# A helical minibinder against an SMI1/KNR4 family protein

A glutamate projected from a loop of the target, an SMI1/KNR4 family protein from Microbacteriaceae, and met the first turn of a helix in a 78-residue minibinder. All structures and effects on binding described here were computed from predictions of the interface, not measured.

Target sequence: MDIAELLEHARLRADCVVLPPVSLPLARRDDERLPDGVREFYEGCGGAVLFAGQARELTVLPPDEVVPANPLIVGDPVEADAVSRAAYLIARTPGGDHLTVDMSVPRGGRVYDSFHELHGVAGEWPVVAPSFADFLTEVWEAPGALPYWLPESGPEGRVFPDAYDDTEG

Starting design: MSEEEVVELVRRLVEKYRGKSEEERRRIREKLREASRRHPGILRYFAYALRYEETVRAFARYLLENGLVHVLREILSL

Predicted structure:
């Protein structure tokens, strides 16, 4: 699904709020750039609330809140590892958990479940989408009552790769 | 051990964690992180169960399928 189409559909729903465009988030380091899906989203809106009042509710943050995650989630680490330092806040659940987006060039736009107990923890930090556009599509289209990256009560379980799986090098 | 029995152990772990001081929570997290180094995913399921009751049974099944119920018992005895 195209991000512009997703935003148009969201504007028509009573349980969604799409704020007017304001600005783009800023990549803060020379080895970072704004991923295409993130740029497209903020060209079309200034943040959104999707499925308000439901367990799967998601707030996609205003652009001025899309900032490096480590100061908020981990405190103020002097030397963040190469993966976690590139993670920027992008969305929040009603319980206050964050999703982050990777602003690095090599990993450009993949999204993490950055719940504070998981963020930056090798082996326990899920990559919940390979791009921000894919993340939004999954959020929009997933049929379940919970956020799509959580296990349902059944015997299932989508297995998401770990943020550090291919960081050897 | 039955799935229902493990579901109750998970609920007791979540309740214990919520009712404890930050020092005690840190000890629980360290035990879970120690286990997760050998069995990736245990911390993820714990984190989901802290926030979403609907995921508690999935955590219980994960623990049974991977032989990790003893980790919960160890933490609950602290």

That glutamate, E124, formed hydrogen bonds with the backbone of binder residues G41 to R44, at the start of helix 3, where exposed amide groups suit a carboxylate. The helix continued past target F115 and L118, which were flanked by the acidic D97 and E117. Binder helix 4 lay along a proline-rich target loop running from L146 to P155.

## The proline-rich loop

In step 1, the design with T55R and V69I was predicted to bind far more tightly. On helix 4, T55 had rested against target P151. The longer arginine also reached L150 and hydrogen-bonded to the P151 backbone, while position 69, on helix 5, made no lasting contact before or after. Arginine was the likelier contributor, although it was not tested alone. Both mutations were carried forward.

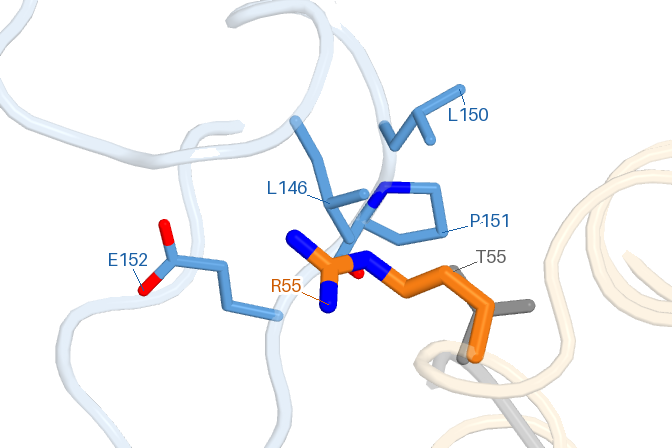
T55R beside target L146, L150, P151 and E152, with the old side chain gray, the new one orange and the target residues blue. These views use one predicted model apiece and draw its polar contacts as dashes; the text counts only contacts that most of the models share.

Step 2, R55S with A58P, gave much weaker predicted binding than the best design so far. Serine only grazed target P151, giving up L150 and the hydrogen bond. The proline met target P151 and E152, but may have strained helix 4.

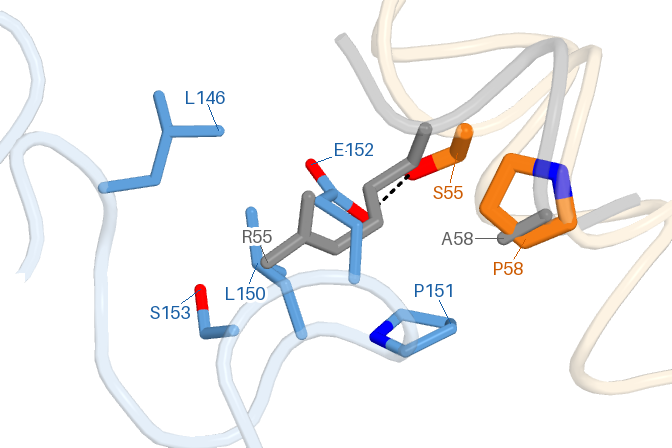
R55S and A58P near target L150, P151, E152 and S153.

## Helix 3 and its neighbors

With Y45I and Y48N, step 3 was predicted to bind more weakly. Binder Y48 had hydrogen-bonded to target D113 and nestled among F115, L118, L150 and P151. Asparagine retained only L150, and I45 lost the tyrosine's contact with P151. The smaller side chains probably left this largely nonpolar surface poorly covered.

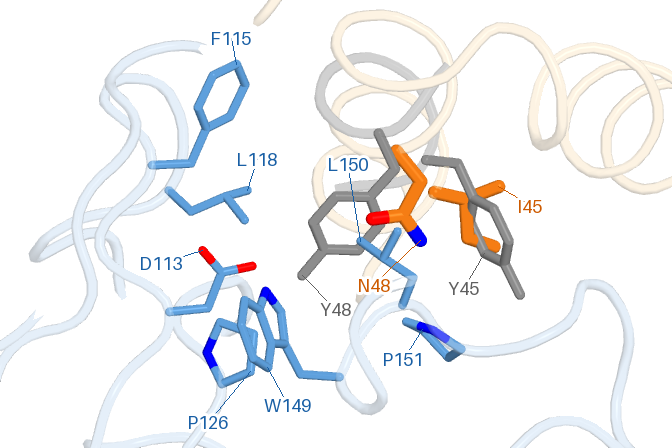
Y48N and Y45I with target D113, F115, L118, L150 and P151.

L43Q and Y48I, in step 4, greatly weakened predicted binding. Binder L43 had touched target E117, L118, V121 and E124, but the variant could not be placed reliably. A polar group at 43, the missing ring and hydroxyl at 48, or both might have been responsible.

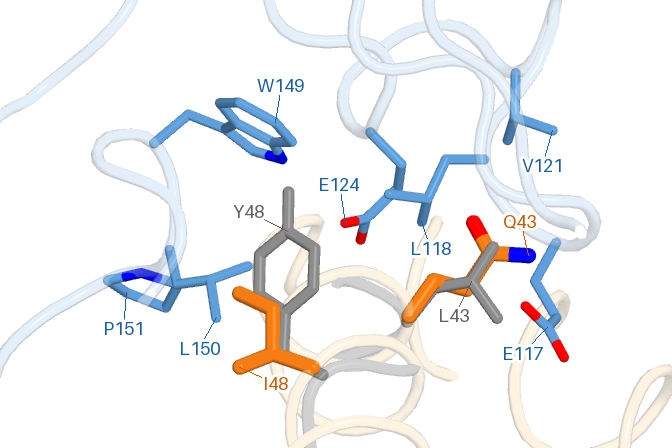
Y48I and L43Q laid onto the earlier design's pose, near target L118, V121, E124 and L150.

Step 5 combined R51G with R61E and was expected to bind far more weakly. No dependable arrangement emerged. Glycine removed the side chain that had lain against target F115 and formed salt bridges with D97 and E117. This seemed the larger loss, since binder R61, on helix 4, had only brushed target S153.

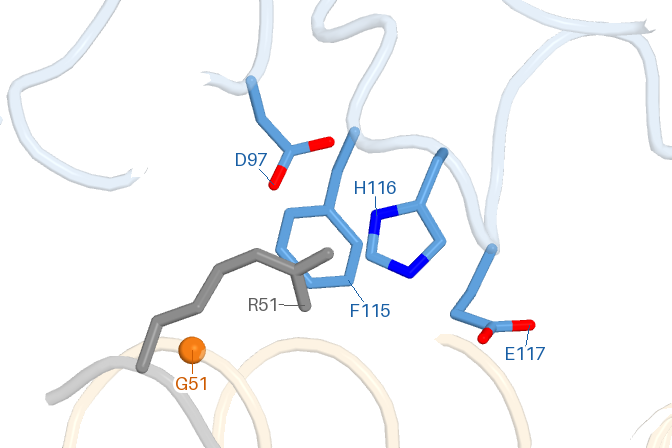
R51G with target D97, F115, H116 and E117.

## The turn into helix 4

Predicted binding fell sharply in step 6, with E54R and R55M. Position 54 still touched target L146 despite its reversed charge. Methionine kept P151 but lost L150 and could not donate the hydrogen bond. Binder R51 also lost its salt bridge to target E117.

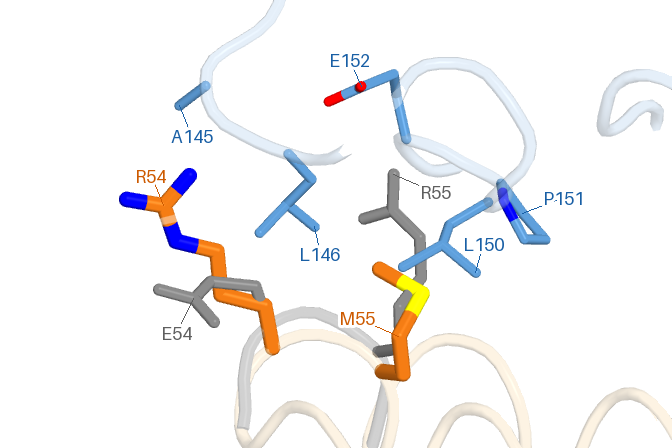
R55M and E54R near target L146, L150, P151 and E152.

Step 7 introduced R51Y and R55K, and the variant was predicted to bind much more weakly. Its placement was uncertain. Tyrosine lacked the charge that had paired with target D97 and E117, while lysine kept a charge at 55 without arginine's broad hydrogen-bonding group.

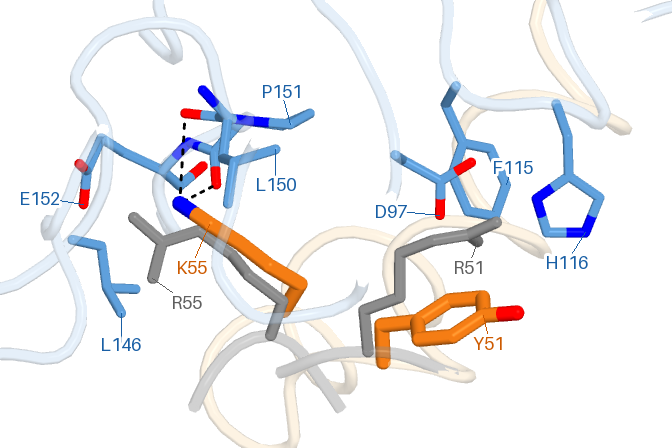
R55K and R51Y with target D97, F115, L150 and P151.

A47G and Y52F made the computed binding far weaker in step 8, leaving no credible pose. Binder A47 had contacted target E117 and L118, and Y52, in the loop after helix 3, had covered F115, P147 and L150. Only a methyl and a hydroxyl were removed. Glycine may have loosened the helix, but the contacts did not explain so large an effect.

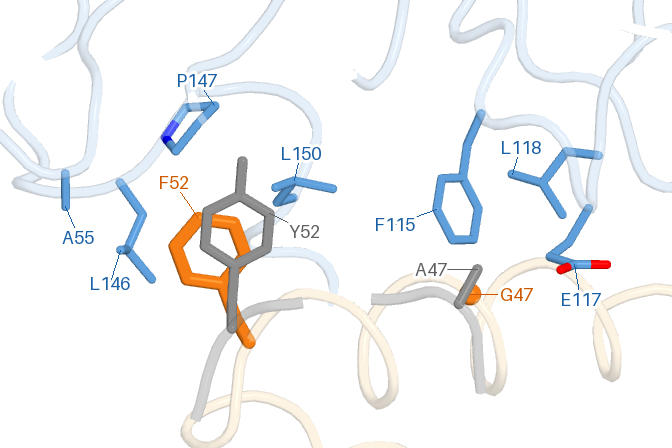
Y52F and A47G with target F115, E117, L118, P147 and L150.

The E54F and R55W variant of step 9 was predicted to bind far more weakly. Phenylalanine kept target L146 and added E152, whereas tryptophan settled on G154 and P155, away from L150 and P151. The added aromatic surface apparently could not replace arginine's packing and hydrogen bond.

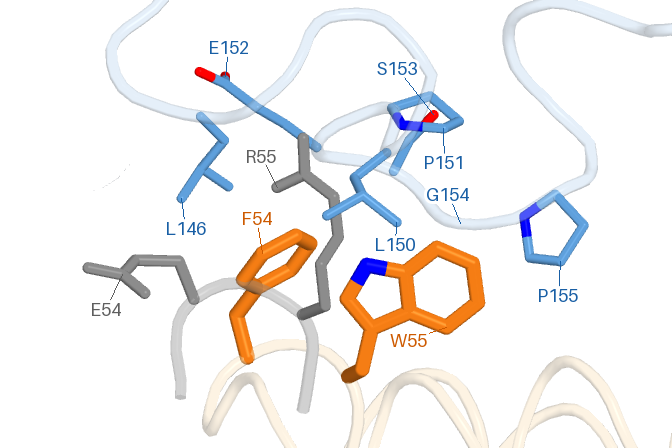
R55W and E54F along target L146, P151, E152, G154 and P155.

## The two ends of helix 3

Step 10 paired G41N with Y52V, and modelled binding was much weaker. The new contacts could not be assigned with confidence. Asparagine altered the residue whose backbone had bonded to target E124, and valine was probably too short to span F115, P147 and L150.

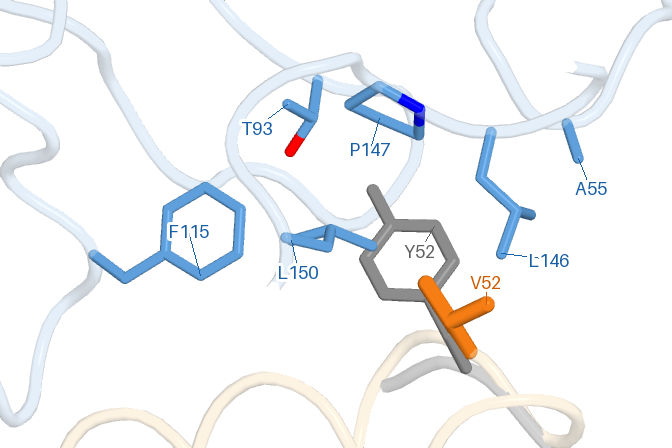
Y52V laid onto the earlier design's pose, near target F115, P147 and L150.

In step 11, Y52E and R55V gave a design expected to bind far more weakly. It found no clear position on the target. Glutamate put a charge where tyrosine had covered nonpolar residues, and valine's side chain could not hydrogen-bond to target P151.

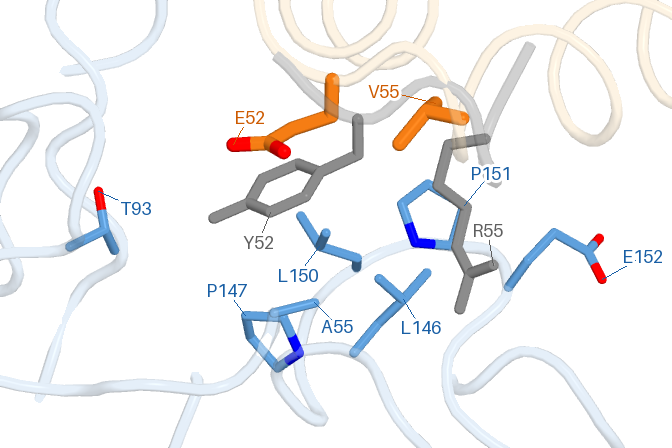
Y52E and R55V with target L146, P147, L150 and P151.

L43F with A58T, step 12, also brought a large drop in predicted affinity and an uncertain pose. Phenylalanine may have crowded leucine's place beside target L118 and V121. Binder A58 had scarcely reached target S153, but a β-branched threonine could have disturbed helix 4.

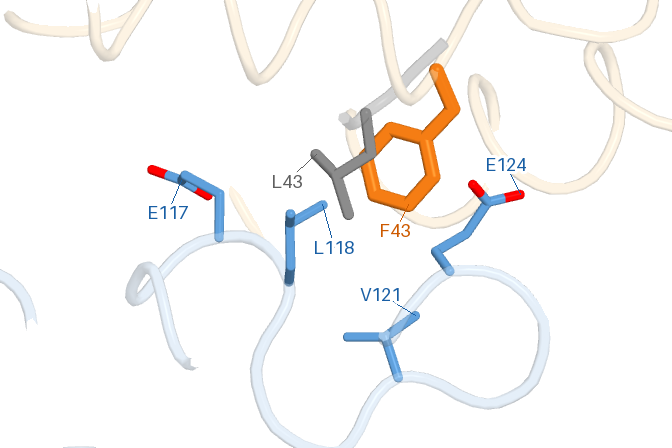
L43F among target E117, L118, V121 and E124.

Step 13 tested G41I and E54L, which together were predicted to weaken binding greatly. Binder G41 had bonded to target E124, and E54 had leaned on L146. Without a trustworthy structure of the variant, the cause remained unclear.

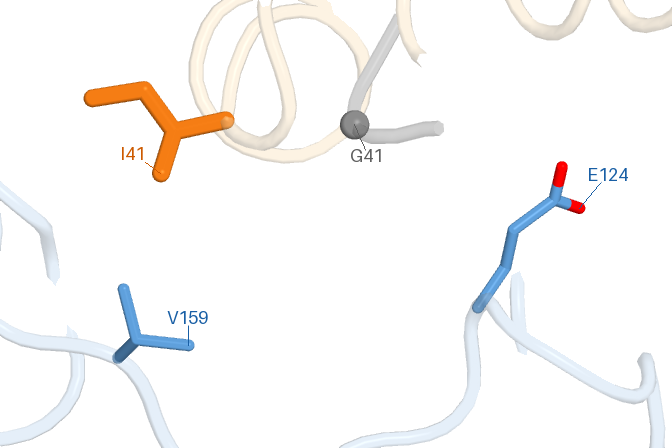
G41I near target E124 and V159.

With R44Q and Y52Q, step 14 was predicted to bind much more weakly. Binder Q44 held on to target E124 but exchanged L118 and P126 for F160. Q52 lost F115 and merely skimmed the proline-rich loop. The binder shifted and its Y48 lost the hydrogen bond to target D113, suggesting that the original pair had helped to position helix 3.

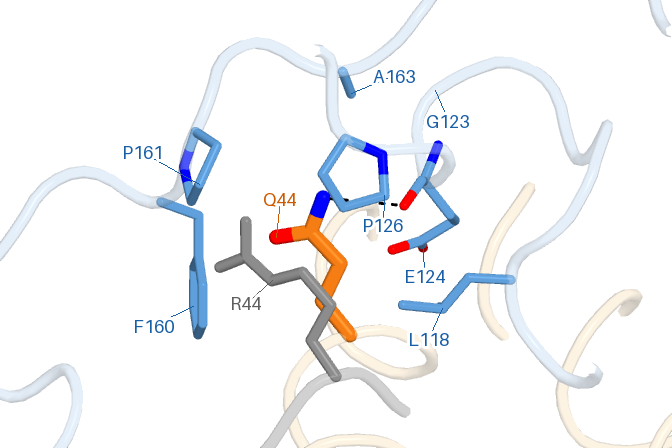
R44Q with target L118, E124, P126 and F160.

In step 15, the design with E34R and G41Y was predicted to bind more tightly. Position 34, on helix 2, had no persistent target contact in either form. Y41 gave up glycine's backbone bond to target E124 and lay against V159, a plausible nonpolar gain. Binder Y17 and E22 also gained hydrogen bonds to target E117 and H116, respectively, while some packing elsewhere was lost. Neither mutation could be credited alone, and both entered the best design so far.

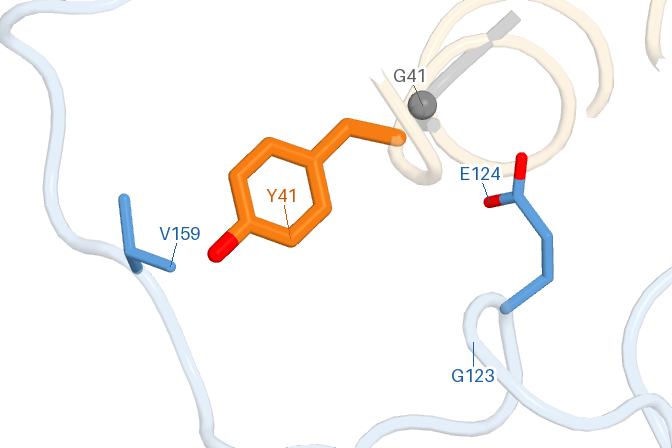
G41Y near target G123, E124 and V159.

## The flanks and center of the site

Step 16, Y17H with R55E, was predicted to bind far more weakly than that design and yielded no reliable pose. On helix 1, Y17 had hydrogen-bonded to target E117, which histidine might not reach. Glutamate at 55 could not donate a bond to the target P151 backbone and may have been repelled by E152.

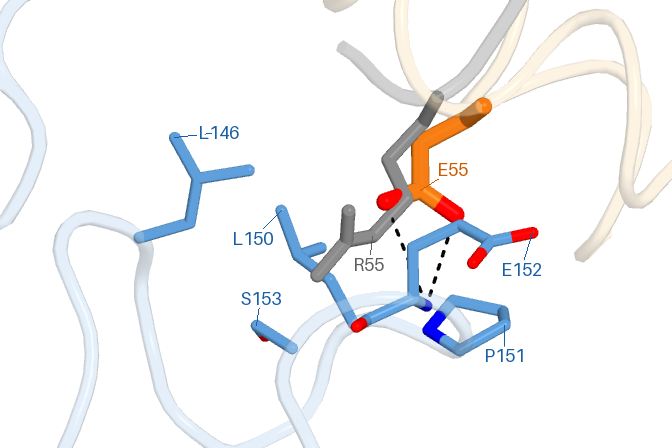
R55E beside target L146, L150, P151 and E152.

L43I and Y52V lowered predicted affinity steeply in step 17. Isoleucine still touched target E124 but lost the backbone hydrogen bond. Valine reached only L146, leaving F115, P147 and L150. A new salt bridge from binder R29 to target E117 apparently did not compensate.

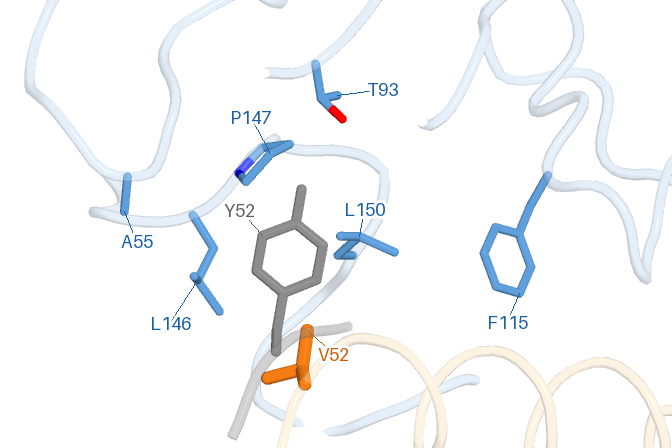
Y52V with target F115, L146, P147 and L150.

For step 18, A47L and R61S, computed binding was much weaker and the binder's placement doubtful. A47 had sat against target L118, where leucine may have been too bulky. Binder R61 had made only a glancing contact with target S153.

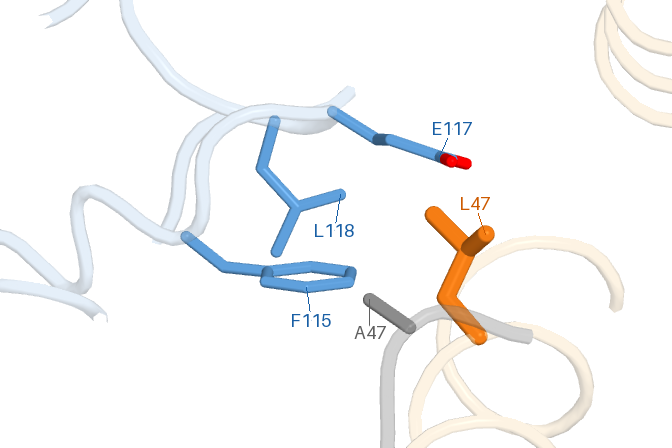
A47L near target F115, E117 and L118.

## The whole interface

The best design overall came from step 15. It carried E34R, G41Y, T55R and V69I and was predicted to bind far more tightly than the starting design, with a confidently modelled interface.

Final design: MSEEEVVELVRRLVEKYRGKSEEERRRIREKLRRASRRHPYILRYFAYALRYEERVRAFARYLLENGLIHVLREILSL

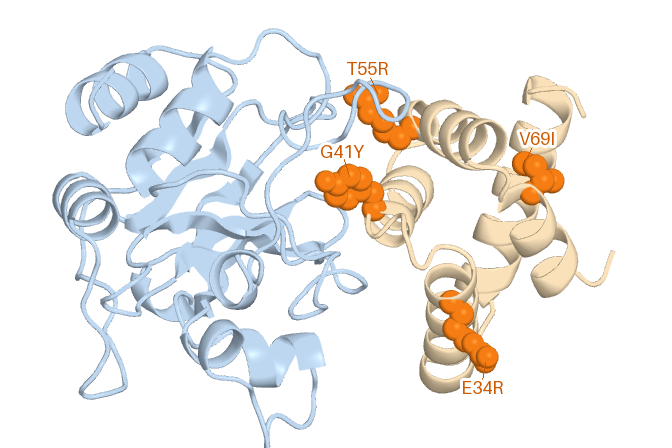
The final complex, with the target pale blue, the binder pale orange and the side chains that differ from the start as orange spheres.

The predictions favored a helix whose first turn, binder I42 to R44, offered its backbone to target E124, with R44 also pairing with target D162. Along this helix they favored leucine at 43, a small alanine at 47, a tyrosine at 48 reaching target D113, and an arginine at 51 bridging D97 and E117. Against the target's proline-rich loop, they preferred tyrosine at 52 and an arginine at 55 that combined packing with a hydrogen bond to the P151 backbone. Tyrosine at 41, beside target V159, accompanied a further gain.

Because mutations came in pairs, these preferences remained inferences. The predictions argued against shortening Y48, removing the charge at 44 or 51, and enlarging A47. Every variant that replaced Y52 or R55, even with a close chemical relative, was predicted to bind far more weakly.